Target: Fervidolysin-like N-terminal prodomain domain-containing protein, from unclassified Zetaproteobacteria: MLSAGTSGKQFEANQLLVQFSADIPATKARAAIIAQGGRVVREIKAMQVYHVLLPVGNSLMDELERYRRIRGVIFAEASYRRPVRNSNVRE

Starting design, an antibody Fv with a heavy chain (HC) and a light chain (LC), each numbered sequentially from its first residue: VH: EVQLVESGAEVKKPGSSVKVSCKASGGSFSNFLYSWVRQAPGQGLEWMGGINLLFGSINYAQKFQGRVTITADRSTSTVYMELSGLRSEDTAVYYCARPKDLGDPTGMELWGRGTLVTVSS VL: QSVLTQPPSASGTPGQRVTISCSGSSSYIEYNYVYWYQQLPGTAPKLLIYRDNKRPSGVPDRFSGSKSGTSASLAISGLRSEDEADYYCATYSAYHRLQVFGGGTKLTVL

This is the structural model for those sequences.
Amino acid sequence: MLSAGTSGKQFEANQLLVQFSADIPATKARAAIIAQGGRVVREIKAMQVYHVLLPVGNSLMDELERYRRIRGVIFAEASYRRPVRNSNVRE
Amino acid sequence: EVQLVESGAEVKKPGSSVKVSCKASGGSFSNFLYSWVRQAPGQGLEWMGGINLLFGSINYAQKFQGRVTITADRSTSTVYMELSGLRSEDTAVYYCARPKDLGDPTGMELWGRGTLVTVSS
Amino acid sequence: QSVLTQPPSASGTPGQRVTISCSGSSSYIEYNYVYWYQQLPGTAPKLLIYRDNKRPSGVPDRFSGSKSGTSASLAISGLRSEDEADYYCATYSAYHRLQVFGGGTKLTVL
């Protein structure tokens, strides 16, 4: 699934990457994501990172702000199916 | 074990720029939050900004927004900090720092030795 | 001026217990982990306490951290002359996407 966006547009196909503190059990992390209306589509256990599919119609920026407020969340960032080029990181 | 190897001391004129490097040697480079922290003589530690190579995200302290640029080069396992418009109050030791491992992604357990940047006329 | 407040100095005599406080808003202290760093003269900072109250390998158990509400504390028991250093609290705020240090506390061992 491909998606693209500009500020103010909703991305139904976009995923979030959400990282929880190591002290938060996976059951609690998944419950917190479900409470936000997200769906966990992948878990990277070694880093406590969850790929979260967002509900249809929700603003990406609003979702990021909501996830960043969850107790135990360390990072929440957008995850695009096509990586957005970051000019600050050379490959 | 990973070491953070910083570039050598620099003497710069007011108004110029400096670019300090930080190489992750002897271990994993990617997936960590690399922070730049400075300390002026006799002063406290001051976080300048960081680059999270797991997410590709960059954030700067507001005081340095517009003057600092943090970059990374995966092929050389090196993170850079460039500070422009140098003034005498930018004279400081500049540290890079990151977590030791992925168990705690925000703690700064590994530190470079520090790079002294002196800004003088 | 830092969003994390520490006393600028603290003192004690060998063998005593000293505490160093760190306070801030909920978005910096209460909802995020607090870290403590020791900086001996002329050296890079050393991580002393992580995730509020945990010690890295090699840090003696006479160093301890605690947190209640918007206040965190570093305690040093059995104070030694080599503990004379600067101590910084720090936190990462996921909400602000920033790391911050307190202003630092110079500990003098009398």

Every structure and every binding effect below was computed by a model; nothing was measured at the bench.

## Mutant 1: HC I51Y + LC R97Y

This mutant combined I51Y in CDR-H2 of HC with R97Y in CDR-L3 of LC. It was expected to reduce affinity relative to the starting design, so neither edit was kept. HC I51 had only grazed target N88 and V89, while LC R97 lay against target R68 despite the two positive charges. The mutant's predicted placement was too uncertain to show what either tyrosine did. The extra bulk of tyrosine at HC 51 may have been hard to fit, but that is an inference, and the two edits can't be separated.

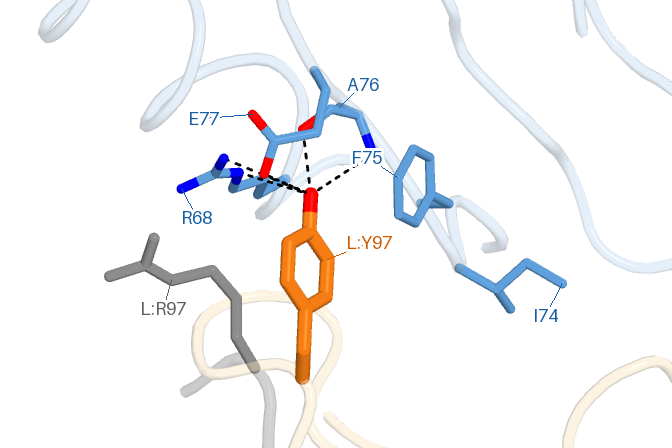
Close-up of LC R97Y, with the old side chain in gray, the new one in orange and target residues R68, I74, F75, A76 and E77 in blue. Dashes in these pictures mark polar contacts in a single prediction; the text follows the consensus of the predictions, so the two can differ.

## Mutant 2: HC F32Y + LC Y92W

Here F32Y in CDR-H1 of HC was paired with Y92W in CDR-L3 of LC. The pair was expected to enhance affinity, and both edits went into the working design. HC 32 had no lasting contact with the target before or after. LC Y92 had rested against target I74 and F75; W92 stayed on F75 and used its side chain to hydrogen-bond the backbone of I74. Elsewhere, HC N31 came against target M47 and HC L33 against F75. Tryptophan's larger aromatic surface plausibly suits this greasy patch, though the edits came together and the credit can't be assigned.

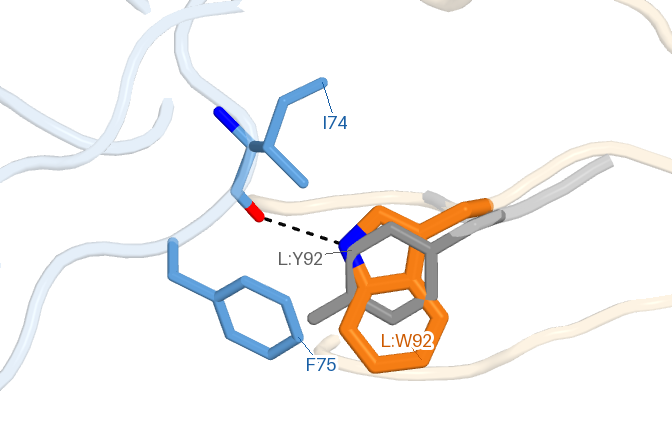
Close-up of LC Y92W beside target residues I74 and F75.

## Mutant 3: LC Y33P

The only edit was Y33P, in CDR-L1 of LC. It was expected to enhance affinity over the working design and was carried forward. With no companion, the predicted gain belongs to this edit, even though the new side chain made no lasting contact of its own. Y33 had sat against target S21 and hydrogen-bonded D23, and proline gave up both. In exchange, LC K54 formed a salt bridge with D23, and LC W92 now touched I74 as well as F75. Swapping a neutral hydrogen bond to D23 for an opposite charge may be part of the benefit.

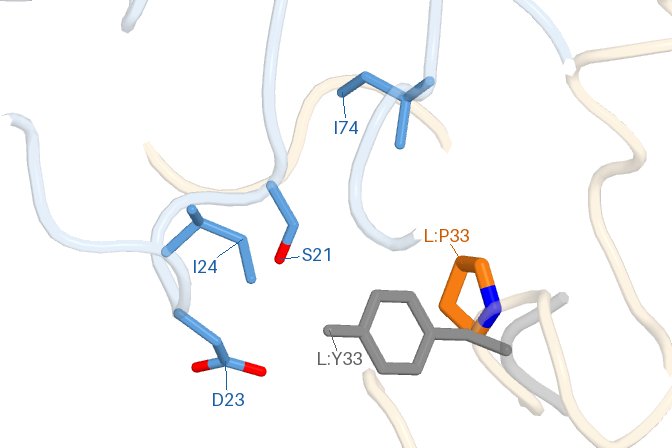
Close-up of LC Y33P with target residues S21, D23, I24 and I74.

## Mutant 4: HC I51Y + HC N52D + LC R51L

Two neighboring CDR-H2 edits in HC, I51Y and N52D, were joined by R51L in CDR-L2 of LC. Together they were expected to reduce affinity by a large margin, and the working design stood. In that design, HC I51 made only slight contact with target N88 and V89, HC N52 lay on F75, and LC R51 held D23 through a salt bridge. The model gave no dependable placement for the mutant, so its new contacts can't be read. Leucine has no charge to offer D23, which is one likely cost among three edits.

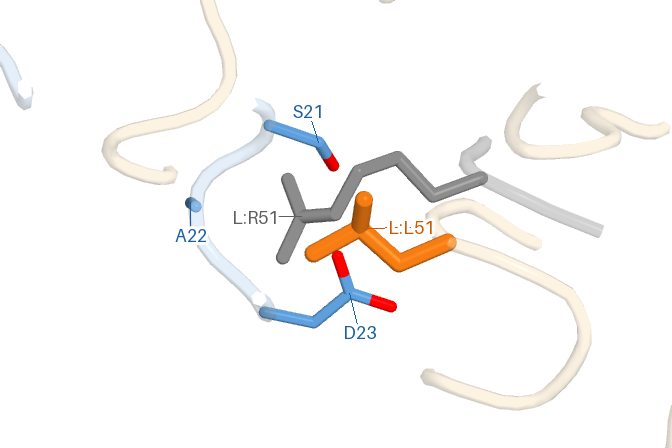
Close-up of LC R51L with target residues S21, A22 and D23.

## Mutant 5: HC N52K + LC R97S

N52K in CDR-H2 of HC came with R97S in CDR-L3 of LC. The mutant was expected to reduce affinity strongly and was dropped. On paper it looked attractive: HC K52 kept N52's contact with target F75 and added a salt bridge to E77, while LC S97 removed a positive charge from beside target R68. HC P105 also reached F75, and LC P33 reached I74. Against that, S97 hardly met R68, and HC F55 lost its contact with Q19. These contacts don't account for so large a predicted drop, and a new salt bridge evidently did not guarantee a better score.

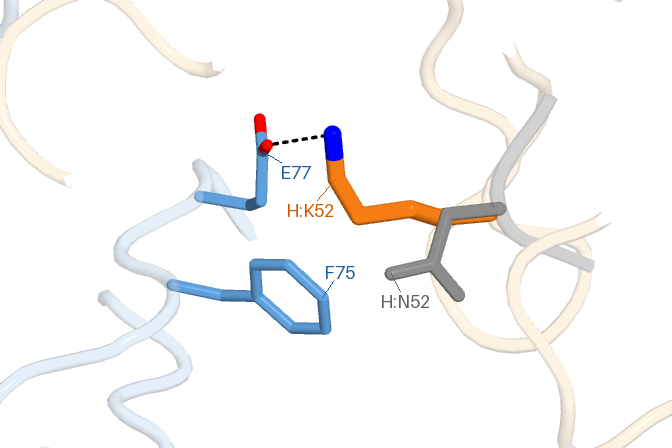
Close-up of HC N52K with target residues F75 and E77.

## Mutant 6: HC L33V + LC R51G

L33V in CDR-H1 of HC was combined with R51G in CDR-L2 of LC. A large reduction in affinity was expected, and neither edit was retained. HC V33 actually sat more firmly on target F75 than L33 had. LC G51, however, lost the salt bridge to D23 and hardly met that residue, while LC D52 ended up near D23 with the same negative charge. The salt bridge between HC D73 and target R90 also disappeared. A few contacts were gained, including HC T106 on I74. The likeliest cost is the positive charge missing opposite D23, though the edits were not tested apart.

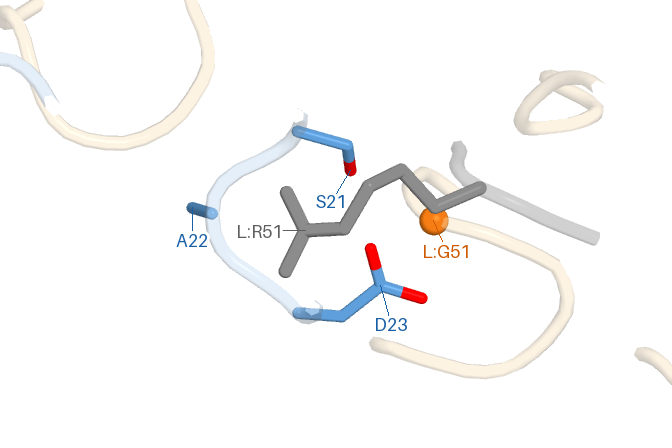
Close-up of LC R51G with target residues S21, A22 and D23.

## Mutant 7: HC F55I + HC I58L + LC R51A

This mutant carried F55I and I58L in CDR-H2 of HC, plus R51A in CDR-L2 of LC. It was expected to reduce affinity greatly, leaving the working design unchanged. HC F55 had spread across target L17, Q19, V49, F75 and E77; I55 kept only F75 and E77. HC L58 held onto N88 and added M1. LC A51 still touched D23 but could not form the salt bridge, and the one from LC K54 to D23 was lost too. New light-chain contacts with R71, G72 and I74 did not rescue the prediction. The smaller, non-aromatic side chain at HC 55 probably covered too little surface, but the LC 51 edit clouds that reading.

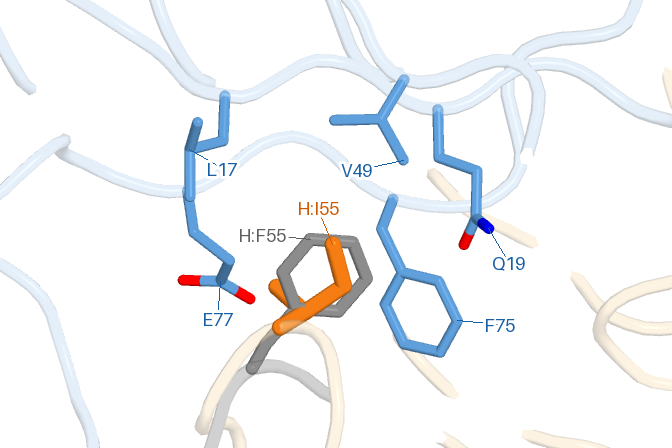
Close-up of HC F55I with target residues L17, Q19, V49, F75 and E77.

## Mutant 8: LC Y28N + LC W92Y

Both edits were in LC: Y28N in CDR-L1 and W92Y in CDR-L3, the latter restoring the starting residue. The mutant was expected to reduce affinity by a wide margin and went no further. LC 28 had no lasting contact with the target in either form. Y92 kept the same listed contacts as W92: the side-chain hydrogen bond to the backbone of target I74, and packing against I74 and F75. The only loss noted was HC F55's contact with Q19. That leaves the size of the predicted drop largely unexplained.

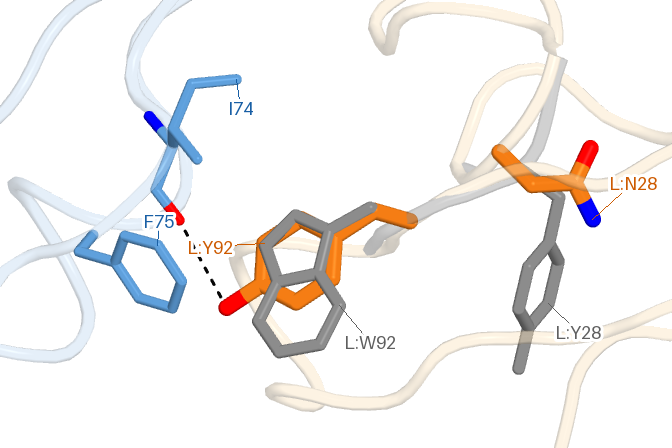
Close-up of LC W92Y and LC Y28N with target residues I74 and F75.

## Mutant 9: HC F55I + HC I58K + HC L102S

Three HC edits came together: F55I and I58K in CDR-H2, and L102S in CDR-H3. Affinity was expected to fall sharply, so the working design was kept. Before the change, F55 covered target L17, Q19, V49, F75 and E77, I58 lay on N88, and L102 sat on M47. The mutant's placement was too unsettled to say what replaced those contacts. Together the edits removed greasy surface from the heavy-chain side of the interface, a reasonable suspect, but no single edit can be blamed.

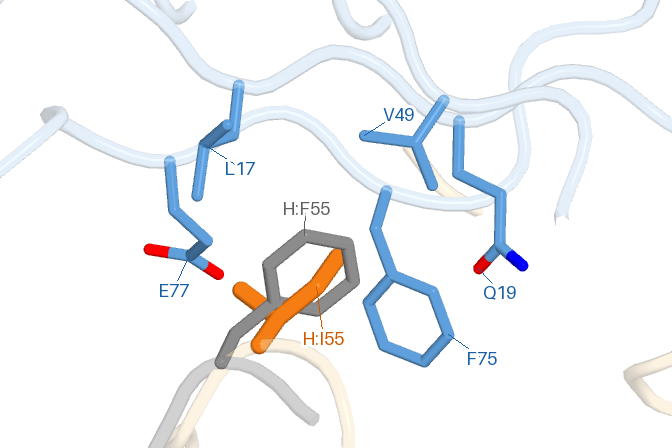
Close-up of HC F55I with target residues L17, Q19, V49, F75 and E77.

## Mutant 10: HC L33N + HC S57D + LC Y31R

This one joined L33N in CDR-H1 and S57D in CDR-H2, both in HC, with Y31R in CDR-L1 of LC. It was expected to reduce affinity heavily and was set aside. HC N33 brushed target F75 much as L33 had. HC D57 stayed against E77, now with two negative charges side by side. LC Y31 had rested on R71; R31 instead used its side chain to hydrogen-bond the backbone of R69. The binder also moved on the target, and the salt bridge from HC D73 to R90 was lost. Repulsion between D57 and E77 may have contributed.

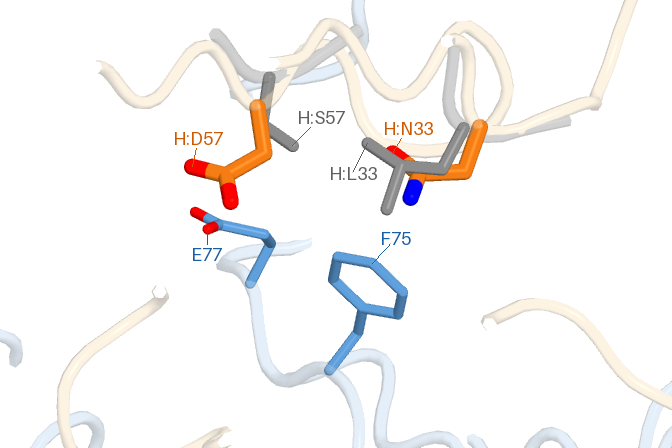
Close-up of HC S57D and HC L33N with target residues F75 and E77.

## Mutant 11: HC N31L + LC Y31D + LC W92Y

N31L in CDR-H1 of HC was combined with two LC edits, Y31D in CDR-L1 and W92Y in CDR-L3. The mutant was expected to reduce affinity, and the working design remained in place. HC 31 had no lasting contact with the target before or after. LC D31 lost Y31's contact with target R71, while Y92 again reproduced W92's contacts with I74 and F75. The salt bridge between HC D73 and R90 vanished as well. Weaker contact with the target's arginines is a plausible reason, but three edits share the result.

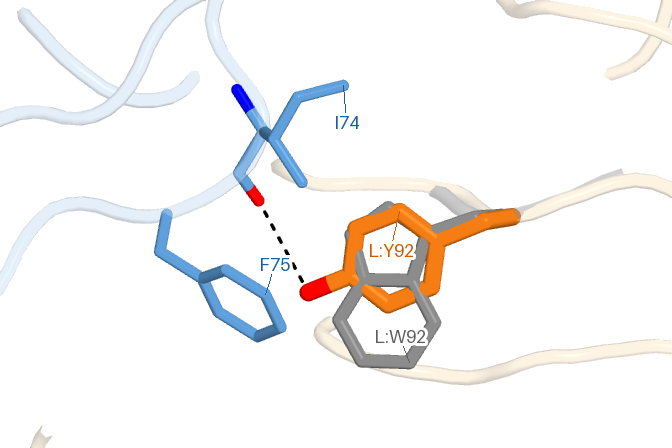
Close-up of LC W92Y with target residues I74 and F75.

## Mutant 12: HC N52D + HC L102H + LC Y95H

The edits were N52D in CDR-H2 and L102H in CDR-H3 of HC, with Y95H in CDR-L3 of LC. A large loss of affinity was expected, and none of them was adopted. In the working design, HC N52 lay on target F75, HC L102 on M47, and LC Y95 both packed against R69 and hydrogen-bonded it. The mutant had no reliable predicted placement, so the fate of those contacts is unknown. Histidine is more polar than leucine and may suit M47 less well, though this test can't isolate that.

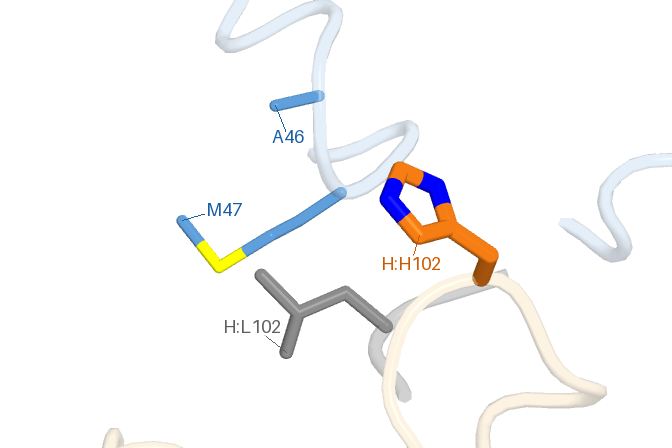
Close-up of HC L102H, with the mutant laid onto the earlier design's pose, beside target residues A46 and M47.

## Mutant 13: HC N31I + HC I58L + LC R51Q

N31I in CDR-H1 and I58L in CDR-H2 of HC were tested with R51Q in CDR-L2 of LC. The combination was expected to reduce affinity substantially, so the working design was unchanged. HC I31 made faint contact with target M47, and HC L58 kept its place on N88. LC Q51 only skimmed S21, A22 and D23, without the salt bridge arginine had made. LC K54 lost its salt bridge to D23 too, and LC Y31 came away from R71. Glutamine is polar but uncharged, so it probably could not replace arginine opposite D23.

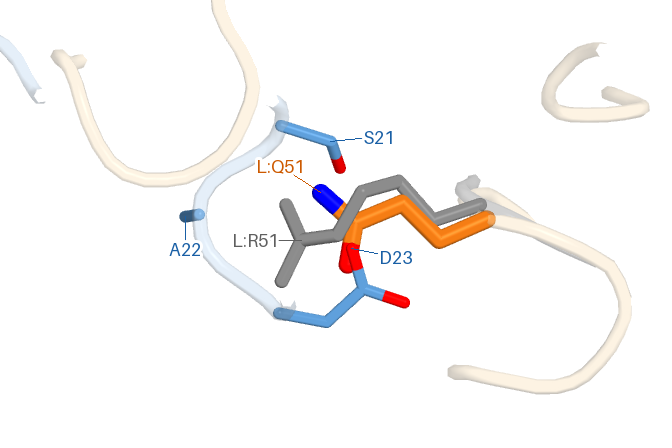
Close-up of LC R51Q with target residues S21, A22 and D23.

## Mutant 14: HC L53S + HC I58V + HC T106V

All three edits were in HC: L53S and I58V in CDR-H2, and T106V in CDR-H3. They were expected to reduce affinity severely and were not carried forward. S53 lost L53's slight contact with target V89, and V58 no longer held N88. T106 had rested on F75, whereas V106 only skimmed I74. Contacts from HC D73 to R90 and from HC L102 to M47 went as well. Shorter side chains at HC 53 and 58 may simply have reached less of the target, although the edits were not separated.

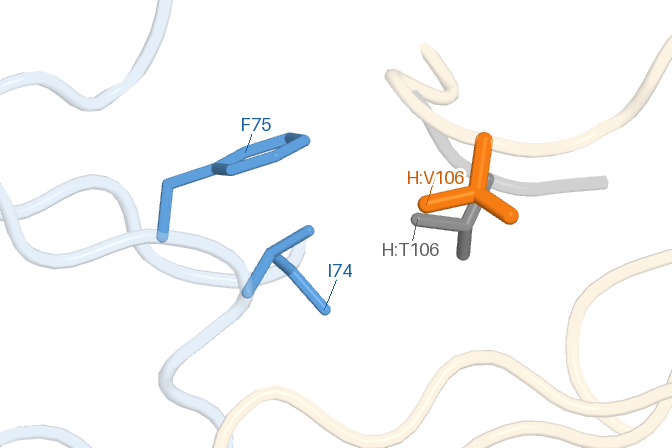
Close-up of HC T106V with target residues I74 and F75.

## Mutant 15: HC L102V + HC G103K + LC A94S

Two neighboring CDR-H3 edits in HC, L102V and G103K, came with A94S in CDR-L3 of LC. This mutant was expected to enhance affinity, and all three edits joined the working design. HC V102 kept L102's contact with target M47. HC K103 hydrogen-bonded Q48 through its own backbone, where G103 had only brushed A22 and Q48. LC S94 stayed against I74 while its side chain hydrogen-bonded the backbone of R68 and V73. HC P105 reached F75 and LC P33 reached I74, although HC N52 lost F75. Serine's added polar group is a likely contributor, but the gain belongs to the set.

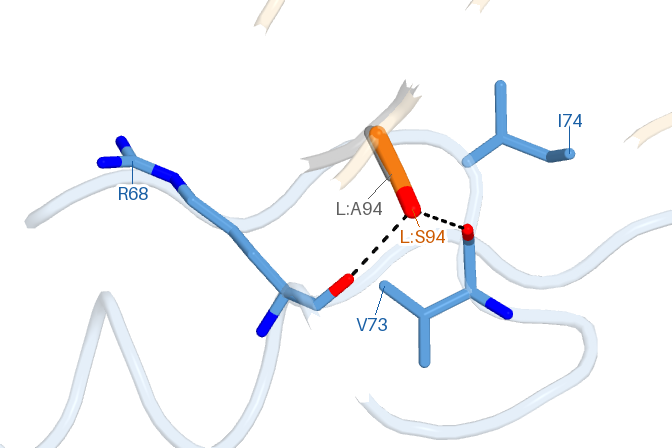
Close-up of LC A94S with target residues R68, V73 and I74.

## Mutant 16: HC D101S + LC Y31D

D101S in CDR-H3 of HC was paired with Y31D in CDR-L1 of LC. Predicted affinity was essentially unchanged, so the working design stayed as it was. HC 101 had no lasting contact with the target in either form. LC D31 traded Y31's packing on target R71 for a salt bridge, and LC E30 added a backbone hydrogen bond to the same arginine. Opposite charges suit each other here, yet any benefit may only have offset the lost tyrosine contact.

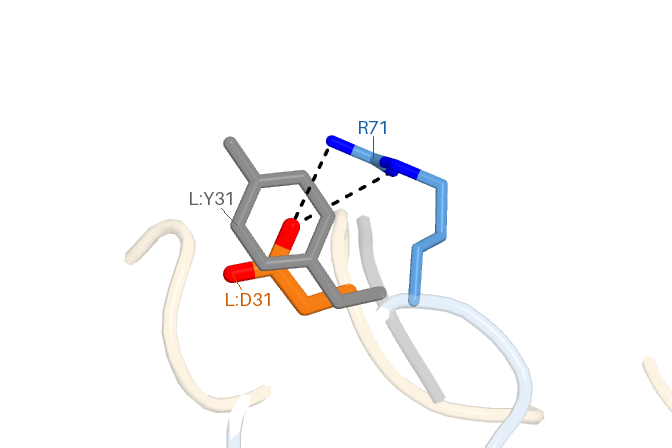
Close-up of LC Y31D with target residue R71.

## Mutant 17: HC D101S

This time D101S in CDR-H3 of HC was tested alone. It was expected to leave affinity about where it was, and the working design was retained. Neither residue had a lasting contact with the target, which fits the flat result. LC Y95 picked up packing and a hydrogen bond with target E65, but without a visible predicted benefit.

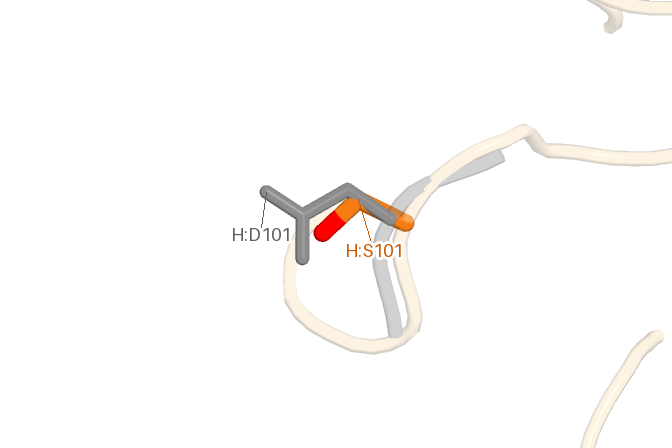
Close-up of HC D101S, with no target residue close enough to be drawn.

## Mutant 18: HC G107A + HC E109D + LC L98V

G107A and E109D in CDR-H3 of HC were joined by L98V in CDR-L3 of LC. No real change in affinity was expected, and the edits were not adopted. None of these positions had a lasting contact with the target, before or after. HC S57 lost its hydrogen bond to E77, apparently at little cost. Small changes away from the target would be expected to matter little.

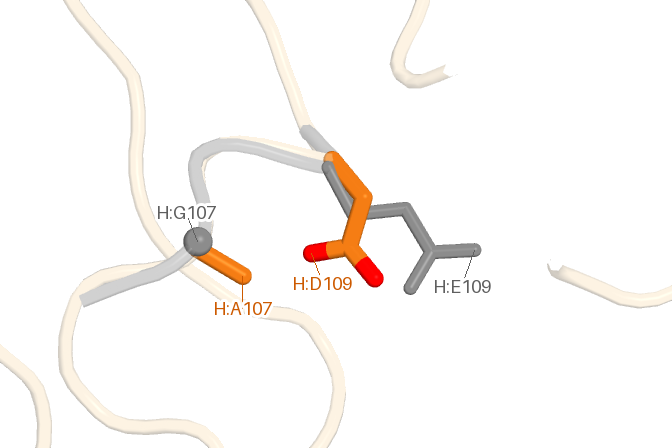
Close-up of HC G107A and HC E109D, with no target residue close enough to be drawn.

## The final design

The best design was the working design set by mutant 15. It differs from the start by F32Y, L102V and G103K in HC, and by Y33P, Y92W and A94S in LC. Its predicted affinity is far better than that of the starting design.

Final design: VH: EVQLVESGAEVKKPGSSVKVSCKASGGSFSNYLYSWVRQAPGQGLEWMGGINLLFGSINYAQKFQGRVTITADRSTSTVYMELSGLRSEDTAVYYCARPKDVKDPTGMELWGRGTLVTVSS VL: QSVLTQPPSASGTPGQRVTISCSGSSSYIEYNPVYWYQQLPGTAPKLLIYRDNKRPSGVPDRFSGSKSGTSASLAISGLRSEDEADYYCATWSSYHRLQVFGGGTKLTVL

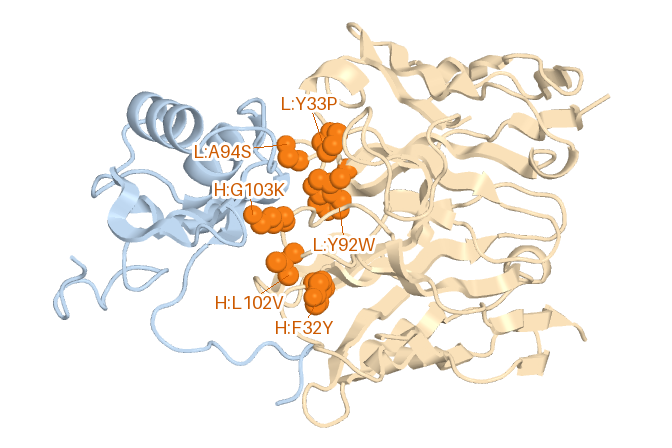
The whole final complex, target in pale blue and binder in pale orange, with the side chains that differ from the start shown as orange spheres.

## What this target wants from a binder

The predictions favor a positive charge opposite target D23. LC R51 and K54 supply it, and every mutant replacing R51 with a neutral residue fared much worse, though always alongside other edits. They also favor a broad aromatic at HC 55, over L17, Q19, V49, F75 and E77; isoleucine appeared there only in losing combinations. At LC 92, tryptophan over I74 and F75 looks better than tyrosine, but the contacts don't show why.

HC 58 is best left as isoleucine on N88, since leucine, valine and lysine all came with large predicted losses. HC 102 should stay greasy against M47, where valine was acceptable. LC 94 suits a small side chain that can hydrogen-bond, such as serine. Proline at LC 33 is the one gain tied to a single edit.

Avoid placing a negative charge at HC 57, beside E77, and don't assume that a new salt bridge will help, as HC N52K showed. LC R97 is best left alone despite its like-charged neighbor R68, because both replacements came in losing pairs. HC 101 tolerates serine, and small changes at HC 107, HC 109 and LC 98 appear neutral, so those positions offer little to gain from similar swaps.